A phenylalanine on a helix of the target, a zeta toxin domain-containing protein from the Bacteroidota/Chlorobiota group, sits among the hydrophobic side chains of a 79-residue minibinder. All structures and outcomes here are computed, and none has been tested by experiment.

Target sequence: MKKIIIIAGPNGAGKTTFARDFLPREAHMLRFVNADLIAAGLSPFNPEVAAFKAARIMLREIDDCASNGESFSFETTLSGLTYLQRIKDWRSEGYIVKIWFLSLDSADIAVSRVAERVMQGGHNIPEEIIRRRFAAGLTNFQNKYKAVVNAWAM

Starting binder: DEAENEGVYFMGADDLINAFTEIAKKTGMTLDALFEHPDFFKLLREEFLRRMGPLFKASKKLKRRFLRFFKRLKREIKQ

Predicted structure:
């Protein structure tokens, strides 16, 4: 049975670690699409250009997997509604779609985790943007995405 | 300040995916048609200005940094 696993949650929630360390072995056999890993392989010196190219590559990869009937997984904050219609279309094509939403207790934790990443040489994200993405992702999950997937866990 | 290299991250891949999808929805284009559209970068800039409107209203310095960043991004992608 073809399936799509979405690992969702705010920045700093540990989505990649969760995908690697805690998902069932069957989920590890899926093609895993991660825009942050794609961007890291493209241009460490110009992260915004790398993110732009990674976004296009991720969209193409997801659409290719779906058109070939392949099972896959990917990460997203769900801070936008881009996947809402895609999930509906995938289900109409016979996919089972599941979301693992990794919650943080508050936006303050997300801000703190980005600050730690900056201290380790990562790029800073304005706090106001972090807070908006945190709220939007949670709201969209609760009010939109739960209703369109086959299953979810929080 | 055009000399600042503060590592501020205006657009992650997830943000770009959301913007591409919203533009395609509003215009009725496929993603392939959008990426080849002569006005693609104008549409992208406008969508981000809309999405960040309240933040940029509160901080003209941040808006100026974004516009400078966006001009650089456009130039590098078109090369």

That residue, target F52, is surrounded by binder L16, F20, F40, L44, L73 and I77. Binder helix 1 also reaches the target loop from T76 to T82, and the preceding binder loop follows target H123 to P126. Each round makes one substitution in the running best, initially the starting binder, and only improvements are carried forward.

Round 1 makes F10Y in the binder loop, where phenylalanine only grazes target E48 and R133. What F10Y does to predicted binding is leave it essentially as is. The tyrosine rests against target P126, a contact that seems to add little.

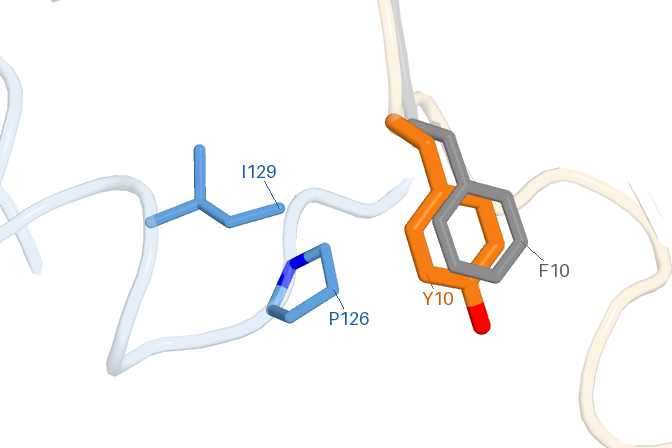
F10Y near target P126 and I129, with the old side chain in gray, the new one in orange and target residues in blue. In every panel, a dashed line is a polar contact in that particular model; a bond that most other predictions lack is treated as absent in the text.

Round 2 tests N18Y in helix 1, where asparagine hydrogen-bonds to target S79 and lies against G80 and T82. With N18Y in place, modelled binding is about the same as for the running best. The ring keeps the packing but loses the hydrogen bond, suggesting that the bond is dispensable.

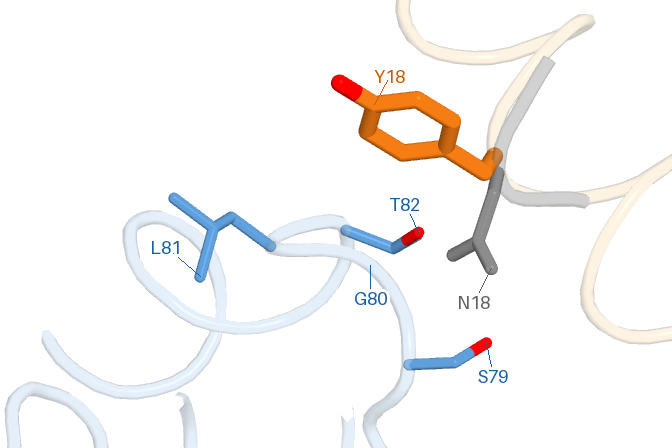
N18Y beside target S79, G80, L81 and T82.

Round 3 introduces L55N in helix 3, replacing a leucine that contacts target E128 and I129. After L55N, the complex is predicted to hold much as before. The asparagine finds no lasting partner, so the leucine's packing probably contributes little.

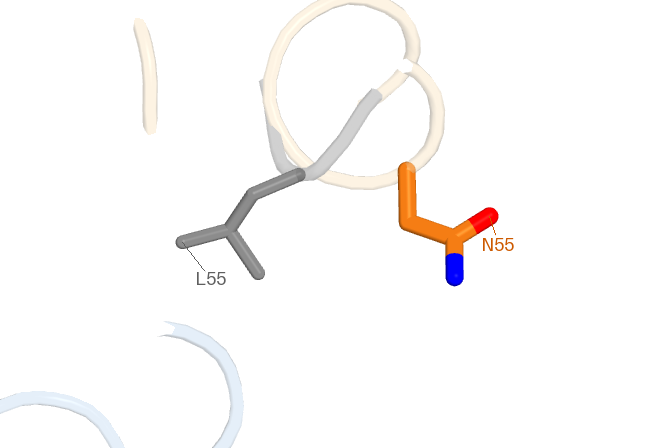
L55N, with the old binder superimposed on the new pose and no target residue near enough to draw.

Round 4 makes R72K in helix 4, where arginine hydrogen-bonds to target N46. The substitution leaves computed binding about where it was. Lysine retains the positive charge but has no persistent target contact, which implies that this hydrogen bond is of minor value.

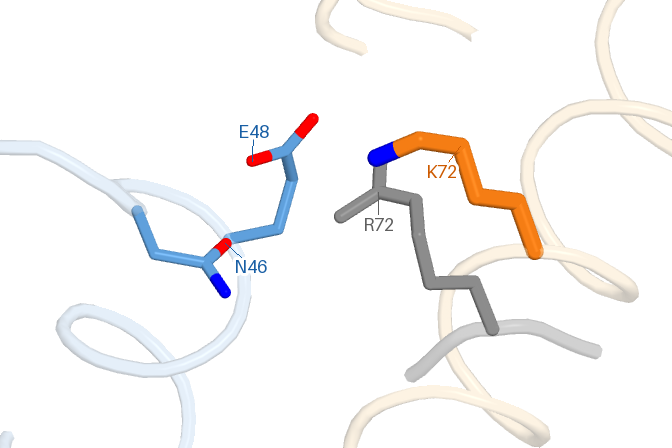
R72K near target N46 and E48.

Round 5 replaces the same arginine, the partner of target N46, through R72F. With phenylalanine in place, expected binding roughly matches that of the running best. The ring leans on N46, and the position appears to accept aromatic and charged side chains alike.

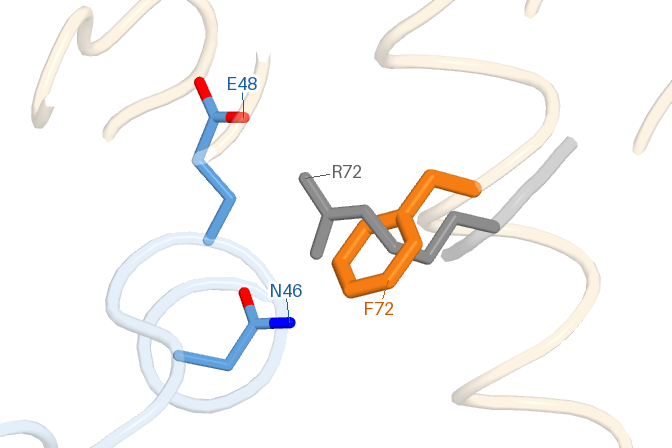
R72F near target N46 and E48.

Round 6 tests N18S, shortening the side chain that meets target S79, G80 and T82. The modelled complex stays about as stable as before. Serine hydrogen-bonds to T82 while binder T21 loses its own bond to that residue, an exchange that may cancel out.

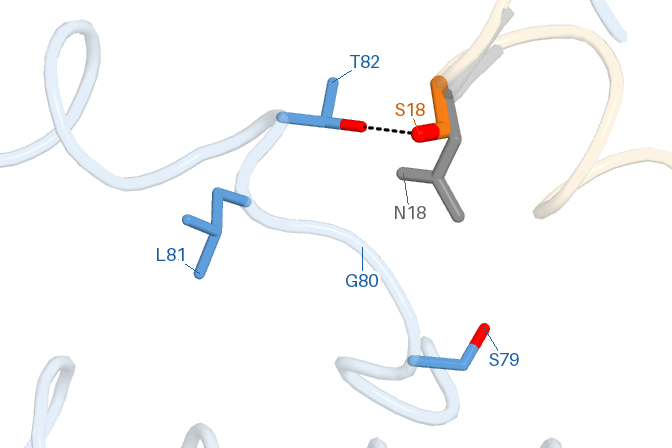
N18S beside the target loop from S79 to T82.

Round 7 introduces L44I in helix 3, where leucine lies against target F52. What L44I does to predicted binding is leave it nearly unchanged. Isoleucine also contacts F52, presumably serving as well because it has the same size and hydrophobic character.

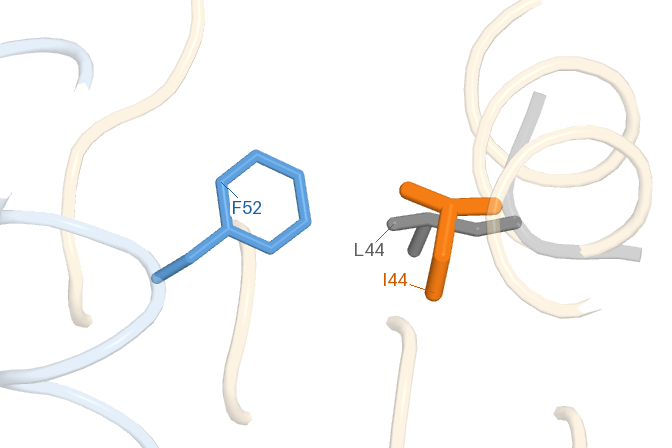
L44I next to target F52.

Round 8 makes L55Y at the leucine that touches target E128 and I129. With L55Y in place, computed binding is comparable to that of the running best. Tyrosine rests on target R132 instead. Together with L55N, this suggests a permissive position.

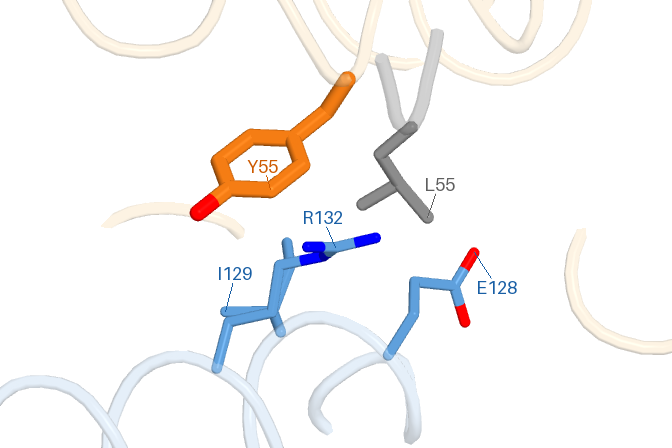
L55Y with target E128, I129 and R132.

Round 9 tests Y9Q in the binder loop, where tyrosine contacts target P47 and H123 and shares a backbone hydrogen bond with N124. Owing to Y9Q, the complex is predicted to strengthen, and this variant becomes the running best. Glutamine keeps the backbone bond and gives up the ring's packing, so the contacts do not explain the gain.

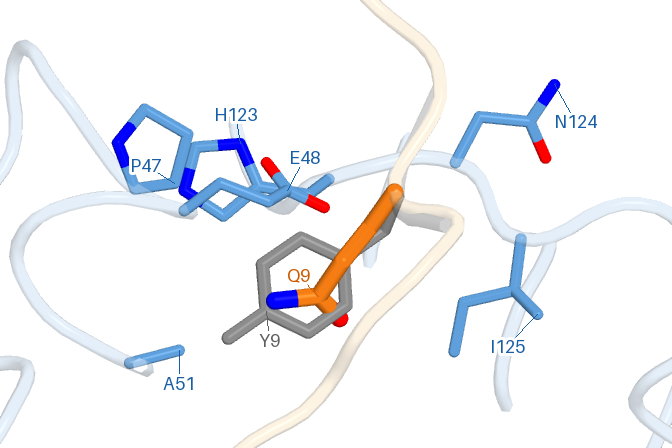
Y9Q among target P47, E48, H123 and N124.

Round 10 introduces D14L in helix 1. The aspartate lies against target T76 and hydrogen-bonds to T76, T77 and the T77 backbone. What D14L does to modelled binding is weaken it. Leucine contacts target M58 and T76, but its side chain cannot accept hydrogen bonds, which probably leaves the polar groups of the threonines unsatisfied.

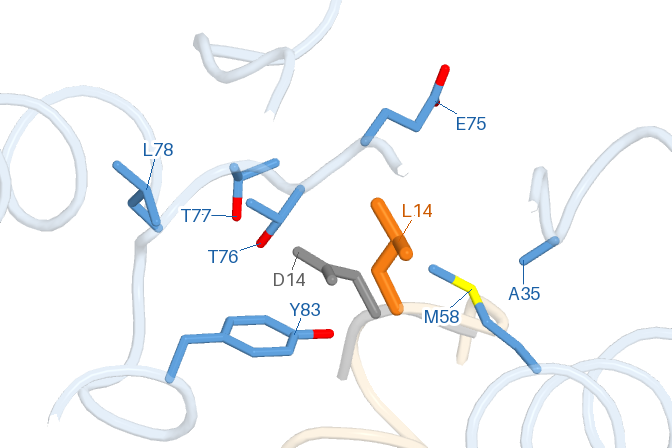
D14L with target M58, T76, T77 and neighbouring residues.

Round 11 makes G12Y at a loop glycine that only brushes target A51 and R133. With G12Y in place, predicted binding is about the same as for the running best. Tyrosine meets target I125 and hydrogen-bonds to the N124 backbone. Shifts in helix 1, including a lost bond from binder T21 to target R86, may offset these additions.

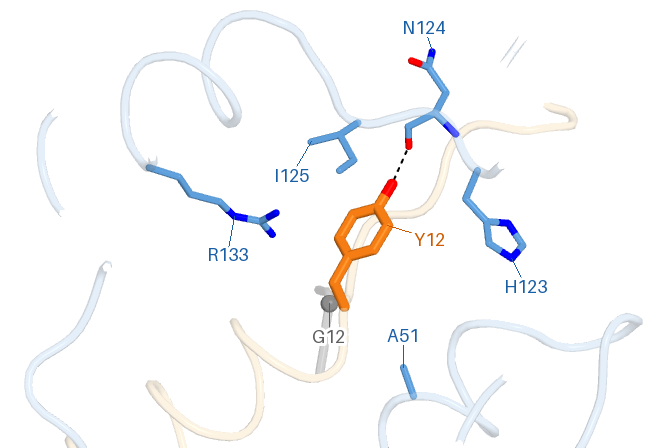
G12Y among target A51, N124, I125 and R133.

Round 12 tests L44F, at a leucine that makes only marginal contact with target F52 in the running best. Owing to L44F, the computed complex weakens. The new ring reaches F52, but binder F41 loses that contact, and binder L73 and E76 part from target E48 and V49, respectively. Since isoleucine is tolerated, the extra bulk plausibly disturbs the cluster.

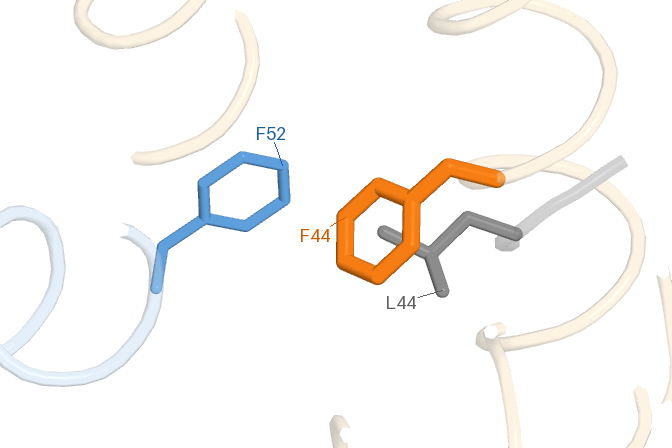
L44F next to target F52.

Round 13 introduces F10I, where phenylalanine now has a backbone hydrogen bond to target E48. What F10I does to predicted binding is strengthen it, and the substitution joins Y9Q in the running best. Isoleucine keeps the bond and contacts target P126, while binder D15 gains a salt bridge to target R132 and binder N18 bonds to the T82 backbone. Tyrosine also reaches P126 in round 1 without benefit, so the gain may come from a smaller side chain letting the loop and helix settle.

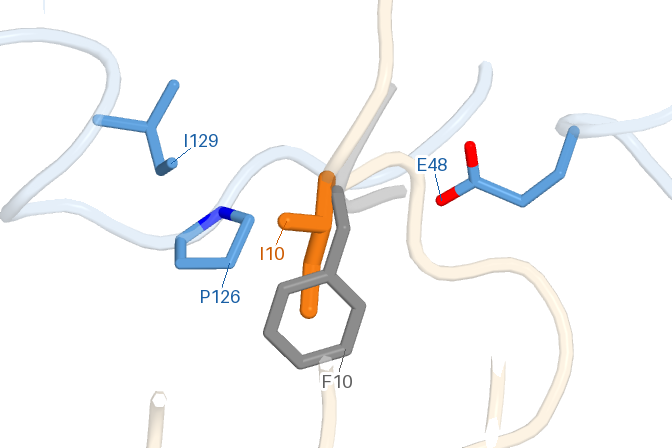
F10I with target E48, P126 and I129.

Round 14 makes V8S at a loop valine resting on target P126. With V8S in place, expected binding remains close to that of the running best. Serine still touches P126, although binder G7 loses its backbone bond to target N124. Neither that bond nor the valine's hydrophobicity appears essential.

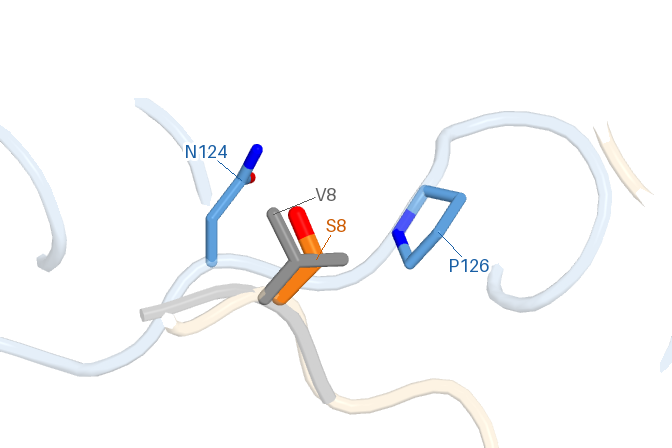
V8S near target N124 and P126.

Round 15 tests G12F at the glycine lying loosely by target A51 and R133. Owing to G12F, the modelled complex weakens. The ring contacts target I125, I129 and R133, but binder M11 loses its backbone bond to target E48, and the D15 and N18 interactions gained in round 13 disappear. A ring here may displace its neighbours, with no hydroxyl to compensate as in G12Y, though the two are tested in different backgrounds.

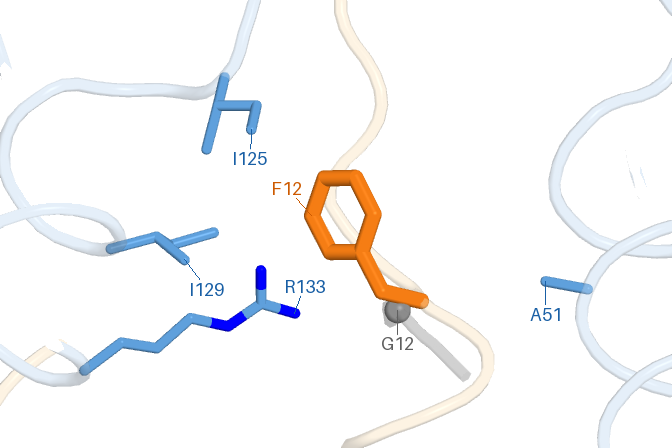
G12F among target A51, I125, I129 and R133.

Round 16 repeats D14L, now alongside F10I, again replacing the aspartate bonded to target T76 and T77. What D14L does to predicted binding here is weaken it greatly. Leucine scarcely reaches target A35 and T77, and binder I10 and M11 lose their backbone bonds to target E48. Removing the polar anchor seems to unseat the adjoining loop as well.

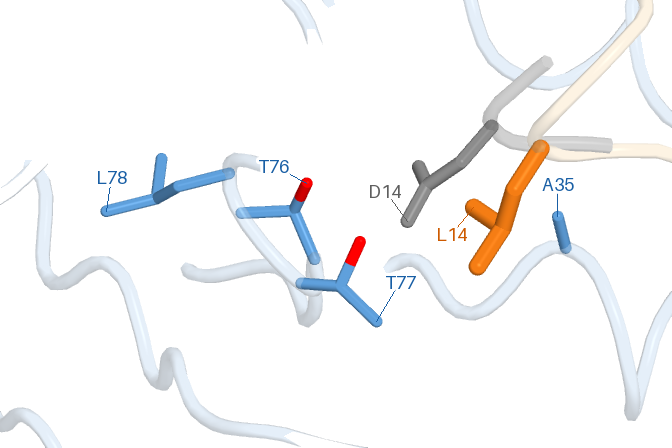
D14L with target A35, T76, T77 and L78.

Round 17 introduces F69K in helix 4, where phenylalanine lies against target E48. With F69K in place, computed binding is stronger than for the running best, and the substitution is kept. Lysine also contacts E48, while binder Q9 gains contact with target P47, and binder I10 and M52 with target I129. A positive charge likely suits the glutamate better than a ring does, although no salt bridge is modelled.

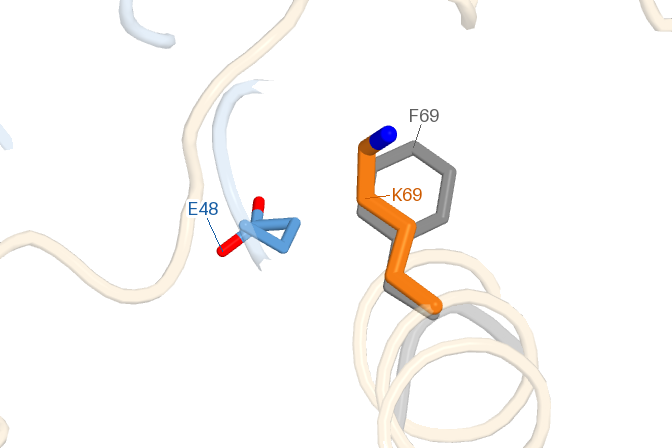
F69K next to target E48.

The best design overall carries Y9Q, F10I and F69K. It is predicted to bind far better than the starting binder, and its interface is modelled with confidence.

Final binder: DEAENEGVQIMGADDLINAFTEIAKKTGMTLDALFEHPDFFKLLREEFLRRMGPLFKASKKLKRRFLRKFKRLKREIKQ

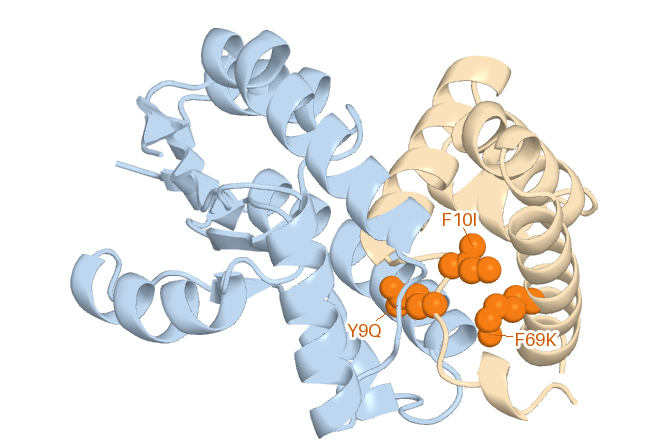
The whole final complex, with the target in pale blue, the binder in pale orange and the side chains that differ from the start as orange spheres.

For this target, the predictions favor a binder that combines a polar anchor with a hydrophobic cluster. The clearest preference is at binder position 14, where aspartate hydrogen-bonds to target T76 and T77 and leucine fares worse in both backgrounds. Binder L16, F20, F40, F41, L73 and I77 enclose target F52, and binder I17 covers target A55, M58 and L59, although none of these positions is varied. Beside this cluster, binder position 44 does better with leucine or isoleucine than with phenylalanine.

The binder loop holds target E48 and N124 through backbone hydrogen bonds, and the predictions favor glutamine at 9 and isoleucine at 10 over the original aromatic residues. They also favor lysine at binder position 69, near target E48, while binder D15 pairs with target R132 and R133. Binder positions 8, 18, 55 and 72 tolerate the replacements tried. The changes to avoid are a hydrophobic replacement for D14 and phenylalanine at 12 or 44, where new packing comes with the loss of existing contacts.